# Reshaping an antibody against a YlxR domain

Our target was the YlxR domain-containing protein of Humidesulfovibrio mexicanus: MTTAELATGPVRMCCICRQRRAKAELLRHVRAATGEGFVPDPRGIMPGRGLYVCDQGECRERFLRYGDRRKKR

We began with this antibody Fv: VH: QVQLVQSGAEVKKPGSSVKVSCKASGYTFTGSMYNWVRQAPGQGLEWMGWIIPFIDTTYYNPKFKGRVTITADKSTSTAYMELSSLRSEDTAVYYCARVRFNTDDVYWGQGTTVTVSS VL: DIVMTQSPDSLAVSLGERATINCRSSQSVLYSNGNNALEWYQQKPGQPPKLLIYKASNRASGVPDRFSGSGSGTDFTLTISSLQAEDVAVYYCFHSYSEPYTFGGGTKVEIK

Predicted starting complex, target first:
Amino acid sequence: MTTAELATGPVRMCCICRQRRAKAELLRHVRAATGEGFVPDPRGIMPGRGLYVCDQGECRERFLRYGDRRKKR
Amino acid sequence: QVQLVQSGAEVKKPGSSVKVSCKASGYTFTGSMYNWVRQAPGQGLEWMGWIIPFIDTTYYNPKFKGRVTITADKSTSTAYMELSSLRSEDTAVYYCARVRFNTDDVYWGQGTTVTVSS
Amino acid sequence: DIVMTQSPDSLAVSLGERATINCRSSQSVLYSNGNNALEWYQQKPGQPPKLLIYKASNRASGVPDRFSGSGSGTDFTLTISSLQAEDVAVYYCFHSYSEPYTFGGGTKVEIK
């Protein structure tokens, strides 16, 4: 099944693997108000730059490490 | 077609537990947040908690003091809510509600009546 | 916990007349991007709730345009511009700004 066959609605790119997926298959995250790490935003309602992550285990694991490295000073 | 189908009505004794199921269809199961909401007879709506199966994360309303356990089975596209140490005050209709990621779509199950009586 | 207070508790309105329901939150539910984490639900007798309004003012898909939401921050209003018989229901405001999420106490709307 191709990406085109999956993209019947809004499409976004996973920030880890860069594959395009239906927006509903991606979980949006925003930087925590404390500046440390990211929090999930399933409703897509929270302010800030959104990072979308797909359901692949490798992507979820890499995103957790990605969040730790991007902590603000 | 989006559907949430809940398990059937239950009659329980005080001190026992109930586990309500909520089977989802129409969209990818892991592409949603699942909320549990209850309504006692003649009363308003009460939020119990949510699960995001995508990240295996839950949040529970502290009001239930750890009596609520919310789980999901990705292989059957089913969310569950278990309420333990039942009291007569837990008599209610229990609803699941599905919030599709990054949309404004909210879908409700038909409700499950749980009656707790001695 | 954010407390959602609705008024009135019940409301009787003649067919074709305006119904107005108010909701106050004990804390702001407005994000810095201008989004209010505030929804209105309709519940008809014997049915599950149905989403009417999201983000305080946006009608959900399939909701008639006689329903409108307004307000921001802590003060919100649901208006039914011309009440129809099928609008007999209990209406709830709801916030998802922070856990725990809470509903208002509900407003029962009846035909006068």

Let us start with the site, numbering each chain sequentially rather than by an antibody scheme. At its center, heavy F101 rested against target A24, L26, L27 and P42, while heavy N102 hydrogen-bonded to the target backbone. On one side, heavy F54 lay against a patch around target D55. On the other, the first light-chain loop covered target I45 through P47, and light E39 formed a salt bridge with target R43.

Every structure and binding effect here was computed, and none was measured.

## 1. Light N33->R

The first candidate carried light N33->R. The asparagine had hydrogen-bonded to the backbone of target I45 and rested on P47. With this replacement, predicted binding suffered.

The arginine found no steady partner. Heavy V99 and light N35 also lost packing, although light S96 gained a hydrogen bond to target R43. The long side chain probably could not reproduce asparagine's close fit. The starting antibody remained our working design.

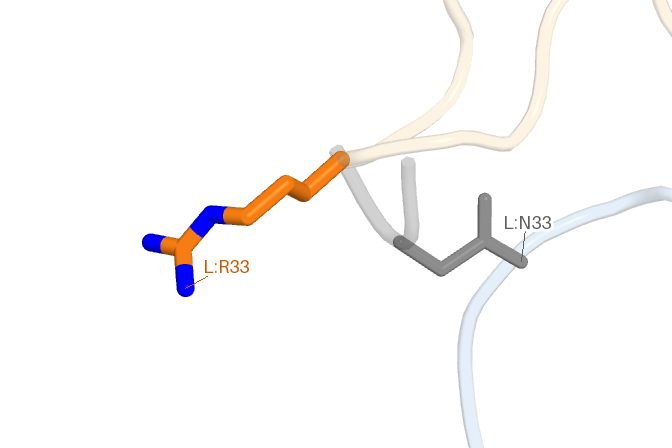
Light N33->R, with the old binder overlaid on the new pose, shows the old side chain in gray and the new in orange; target residues, blue in other close-ups, are not drawn. Throughout, dashed lines are the polar contacts of just the one model drawn; the discussion ignores those that don't recur across predictions.

## 2. Heavy F101->P, heavy N102->L, light N35->G

Heavy F101->P and N102->L altered the central pair, which gripped target K23, A24, L26, L27 and P42, while light N35->G removed a side chain bonded to target I45. With all three applied, predicted binding was greatly reduced.

No reliable pose emerged. Losing an aromatic ring and several hydrogen bonds plausibly explained this, but no single replacement could be blamed.

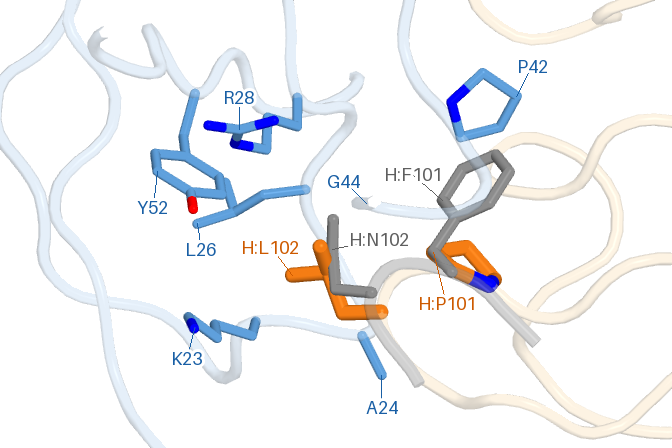
Heavy F101->P and N102->L appear with target residues including K23, A24, L26 and P42.

## 3. Light N33->D

Light N33->D placed an acid where an amide had met target I45 and P47. This variant was predicted to bind about as well as the working design, and was not kept.

Aspartate still touched P47 but, lacking a side-chain donor, lost the bond to I45. Light N35 let go of I45 too. A new hydrogen bond from light S96 to target R43 may have compensated.

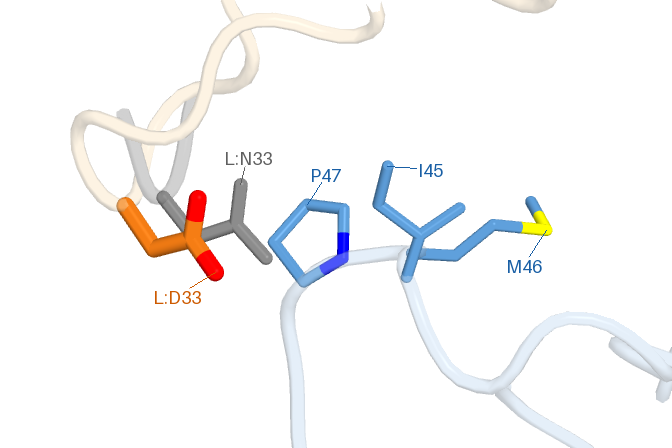
Light N33->D appears with target I45, M46 and P47.

## 4. Heavy R100->F, heavy D105->S, light N35->Y

Next came heavy R100->F, heavy D105->S and light N35->Y. The arginine had leaned on target A24, the aspartate had no steady contact, and the asparagine had bonded to the backbone of target I45. The mutant was expected to bind more avidly, and became the working design.

Heavy F100 and Y27 now met target L6. Heavy S105 grazed target M1, whose backbone bonded to heavy Y107. Light Y35 lay against target I45 without the old hydrogen bond, and light S96 bonded to target R43. Covering the target's nonpolar N-terminal residues probably helped, although the three replacements shared the credit.

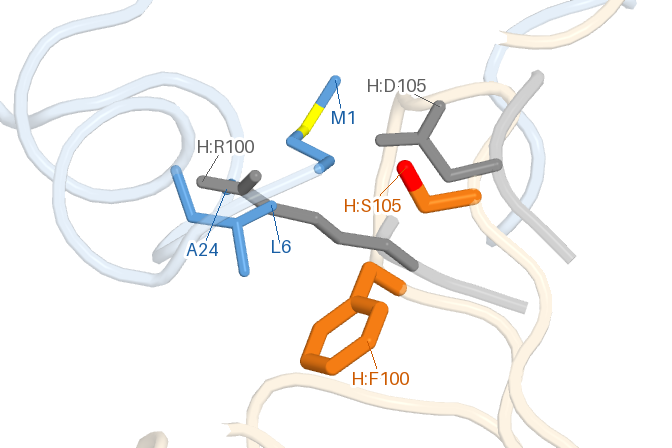
Heavy R100->F and D105->S appear with target M1, L6 and A24.

## 5. Light N33->D

Light N33->D returned in this new background, where the asparagine still held target I45 and P47. Predicted binding afterward was far worse than that of the working design.

There was no trustworthy pose to inspect. Perhaps, with light Y35 making no hydrogen bond to I45, the loop had come to depend on light N33, though the heavy chain had changed too. Notice that tolerance in one background did not carry over to another.

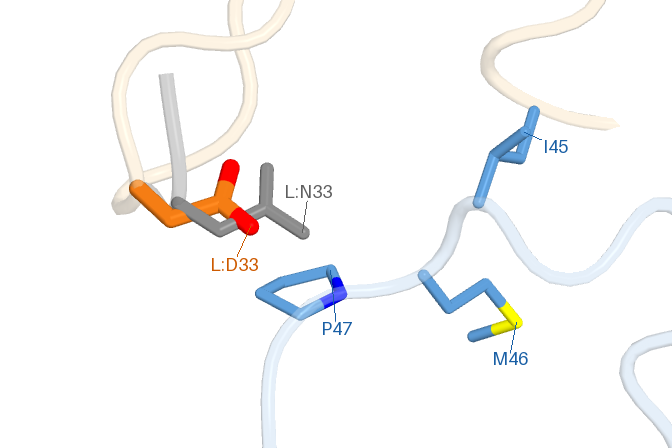
Light N33->D is shown beside target I45, M46 and P47.

## 6. Light K55->R

Light K55->R exchanged a lysine lying against target I45 for another positive residue. Given this replacement, the antibody was predicted to bind no differently.

Arginine only brushed I45, and light S96 lost its hydrogen bond to target R43. Neither contact seemed decisive, and lysine stayed.

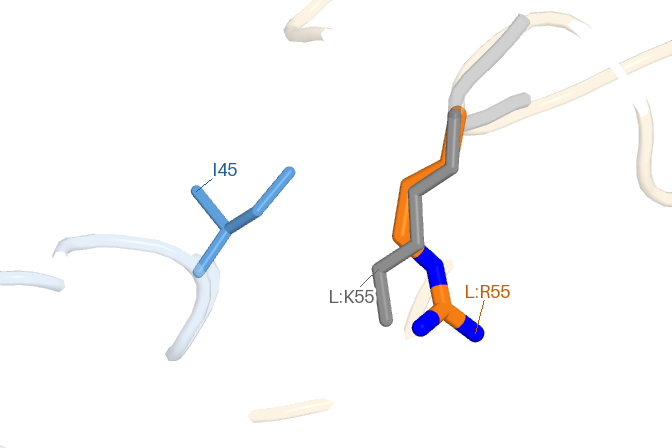
Light K55->R appears with target I45.

## 7. Heavy T103->E

Heavy T103->E changed a threonine that lightly touched target M1, L6, A24 and R43. Here, computed binding suffered.

Glutamate kept only faint contact with A24 and R43 and formed no salt bridge. A longer, charged side chain may have been costly in these partly nonpolar surroundings.

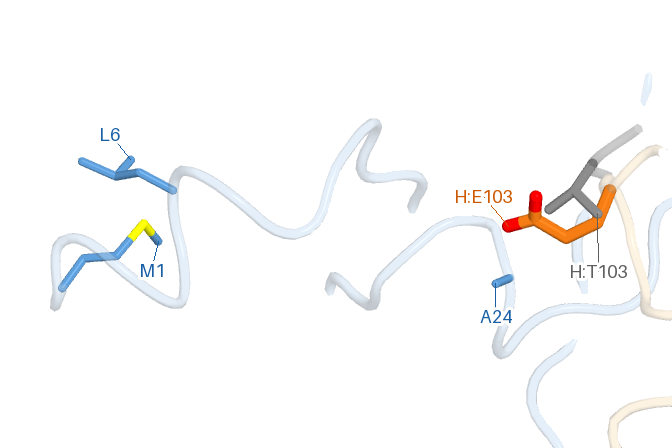
Heavy T103->E appears with target M1, L6 and A24.

## 8. Light Y31->F

Light Y31->F removed the hydroxyl from a ring spanning target I45, M46 and P47. With it applied, modelled binding was maintained.

Phenylalanine covered the same three residues, suggesting that the ring did the work. The working design kept its tyrosine.

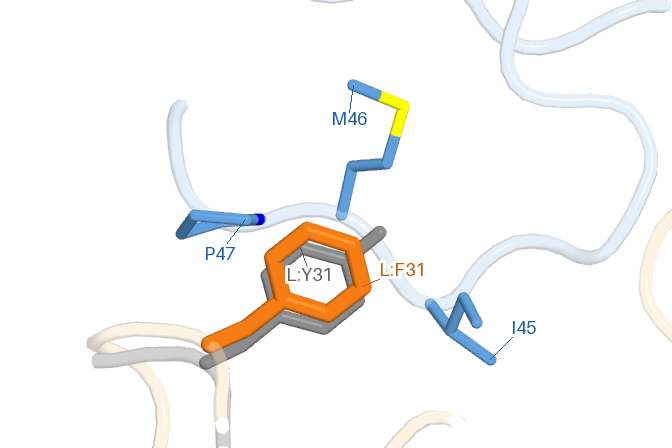
Light Y31->F appears with target I45, M46 and P47.

## 9. Heavy F54->M

Heavy F54->M replaced a ring that rested on target L27, C54 and D55. The variant was predicted to bind better, and was carried forward.

Methionine kept those contacts, and its backbone hydrogen-bonded to target R60, as the starting antibody's had. A flexible nonpolar side chain may have let the loop settle more comfortably.

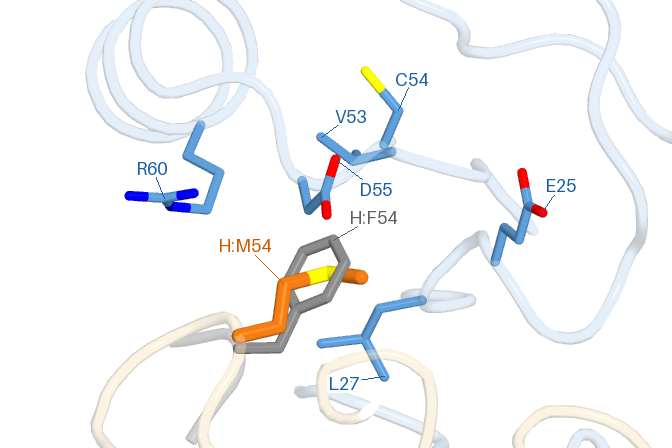
Heavy F54->M appears with target residues including L27, C54, D55 and R60.

## 10. Heavy T30->S, heavy V99->G, light Y31->R

This candidate combined heavy T30->S, heavy V99->G and light Y31->R. Threonine had hydrogen-bonded to target D55, valine had pressed against target R43, and tyrosine had covered target I45 through P47. The mutant was expected to bind far less avidly than the working design.

It could not be placed confidently on the target. Removing the valine and the ring probably cost important packing, but their effects were not separated.

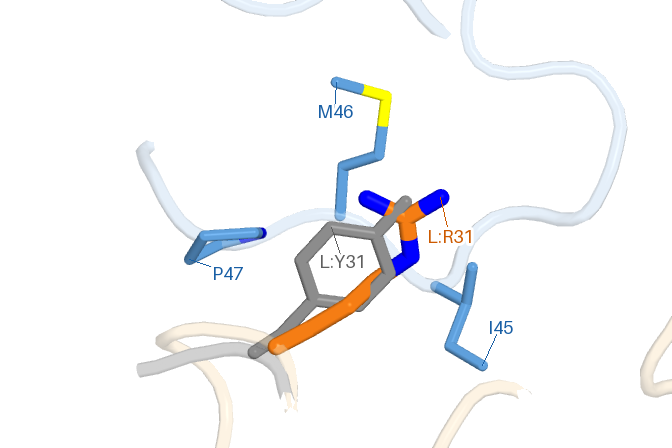
Light Y31->R, overlaid on the earlier design's pose, appears with target I45, M46 and P47.

## 11. Heavy G31->F

Heavy G31->F added a ring where glycine had merely grazed target A24. Predicted binding after this replacement was better, and the working design took it on.

Phenylalanine lay against target E25 and D55. Meanwhile, heavy T30 lost its bond to D55, and heavy M54 withdrew from target L27 and C54. The newly covered surface apparently outweighed those losses; even acidic residues have carbon atoms for a ring to rest on.

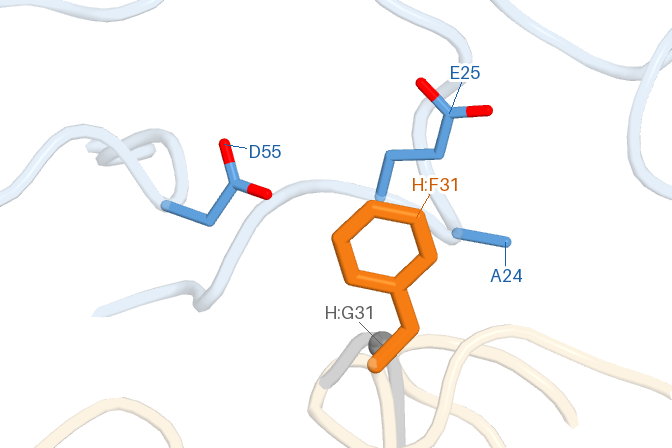
Heavy G31->F appears with target A24, E25 and D55.

## 12. Heavy F31->G, heavy M54->L, light Y35->N

Two reversions, heavy F31->G and light Y35->N, accompanied heavy M54->L. On the target, the phenylalanine had touched E25 and D55, the tyrosine I45, and the methionine D55. Given these replacements, the antibody was predicted to bind worse.

Heavy L54 reached target L27, C54 and D55, heavy Y27 met target A24 and E25, and light N35 and heavy T30 recovered their hydrogen bonds. Heavy G31, however, only skimmed the surface. The two lost rings may have mattered more than everything regained.

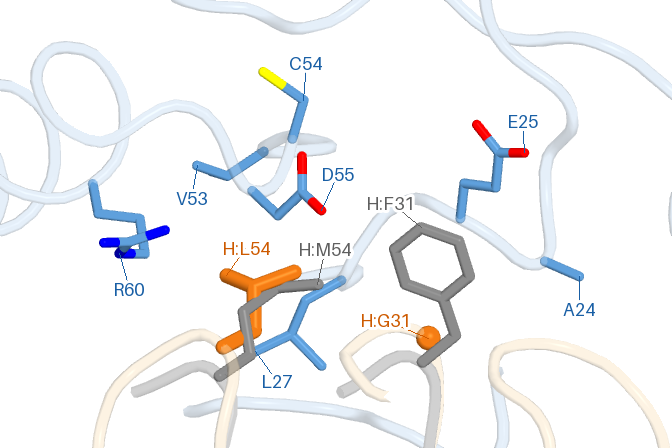
Heavy M54->L and F31->G appear with target residues including E25, L27, C54 and D55.

## 13. Heavy F31->G, heavy M54->Y, light Y35->N

Heavy F31->G and light Y35->N then came with heavy M54->Y, altering the same contacts with target E25, D55 and I45. On this combination, predicted binding suffered badly.

Yet heavy Y54 touched target L27 and hydrogen-bonded to the backbones of target V53, C54 and D55, so the contacts did not explain the result. Only heavy position 54 differed from the previous candidate, suggesting that tyrosine suited it less than leucine did.

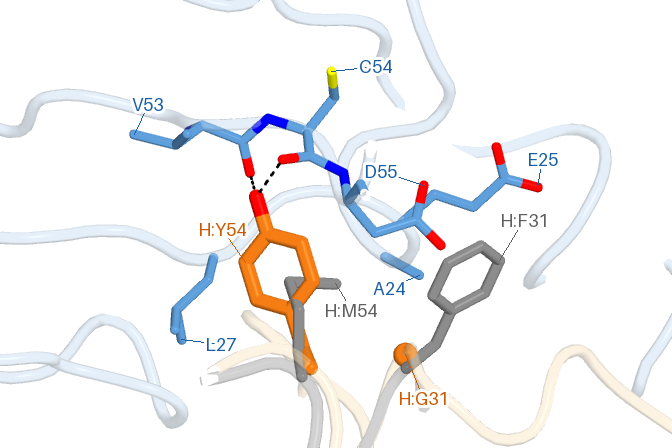
Heavy M54->Y and F31->G appear with target residues including L27, V53, C54 and D55.

## 14. Heavy G26->A, heavy F31->R, heavy T103->R

The heavy chain now received G26->A, F31->R and T103->R. Glycine had grazed target T3, phenylalanine had covered target E25 and D55, and threonine had brushed target L6 and R43. With these applied, computed binding was reduced.

The contacts looked attractive. The backbone of heavy A26 bonded to T3, heavy R31 formed a salt bridge with D55, and heavy R103 bonded to the backbones of target E5 and L6. Possibly they did not repay the cost of immobilizing two arginines and stripping away their water.

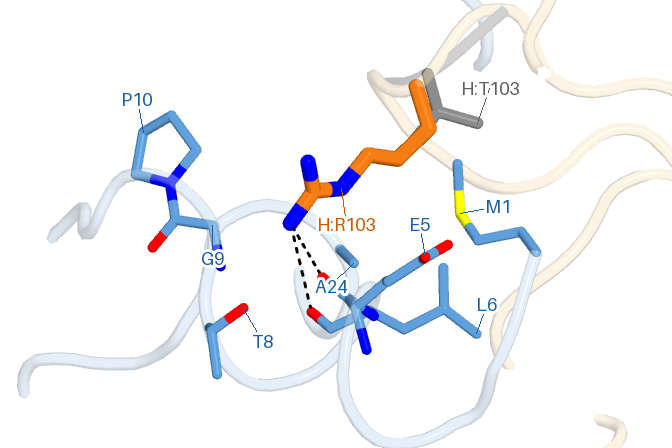
Heavy T103->R appears with target residues including M1, E5 and L6.

## 15. Light A37->P

Light A37->P changed an alanine that just reached target I45. The variant was predicted to bind about as well.

Proline sat more fully against I45, apparently to little benefit, and was not adopted.

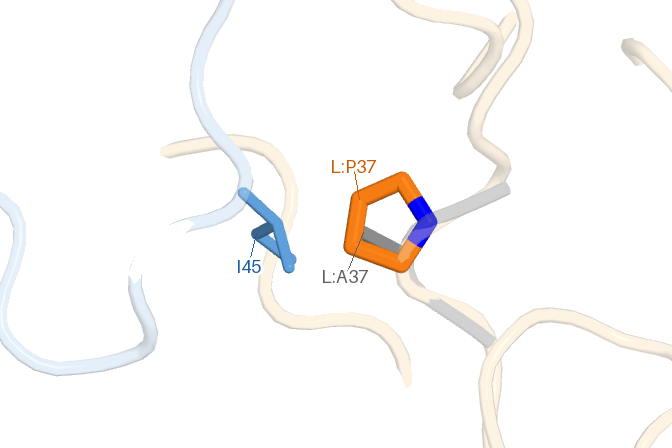
Light A37->P appears with target I45.

## What the predictions favored

The best design was candidate 11: VH: QVQLVQSGAEVKKPGSSVKVSCKASGYTFTFSMYNWVRQAPGQGLEWMGWIIPMIDTTYYNPKFKGRVTITADKSTSTAYMELSSLRSEDTAVYYCARVFFNTDSVYWGQGTTVTVSS VL: DIVMTQSPDSLAVSLGERATINCRSSQSVLYSNGYNALEWYQQKPGQPPKLLIYKASNRASGVPDRFSGSGSGTDFTLTISSLQAEDVAVYYCFHSYSEPYTFGGGTKVEIK

It carried heavy G31->F, F54->M, R100->F and D105->S, plus light N35->Y. Its interface was modelled confidently, and its predicted binding was far better than the starting antibody's.

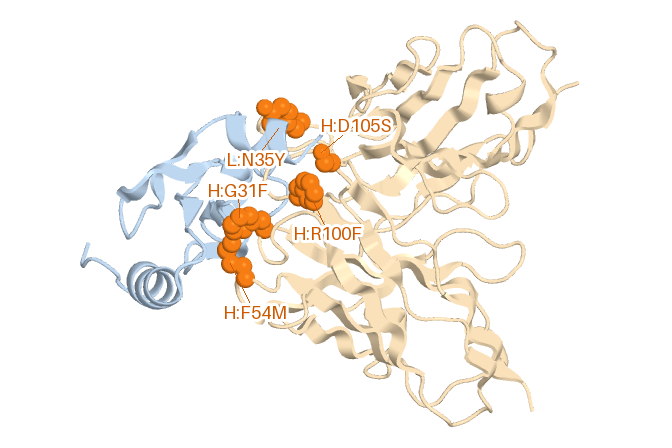
The final complex shows the target in pale blue, the antibody in pale orange, and the changed side chains as orange spheres.

So what did this target want? The predictions favored keeping the core: an aromatic heavy F101 against target A24, L27 and P42, an amide at heavy 102 for the target backbone, and heavy V99 and acidic light E39 around target R43. Along target I45 through P47, they favored a ring at light 31 and asparagine at light 33. Near target D55, they preferred phenylalanine at heavy 31 and flexible methionine at heavy 54. Rings at heavy 100 and light 35, facing target L6 and I45 respectively, were favored as a package with heavy S105.

The predictions argued against charge at light 33, glutamate at heavy 103 and tyrosine at heavy 54. They also disfavored the combinations that stripped away interface rings, even when new hydrogen bonds or a salt bridge appeared in exchange.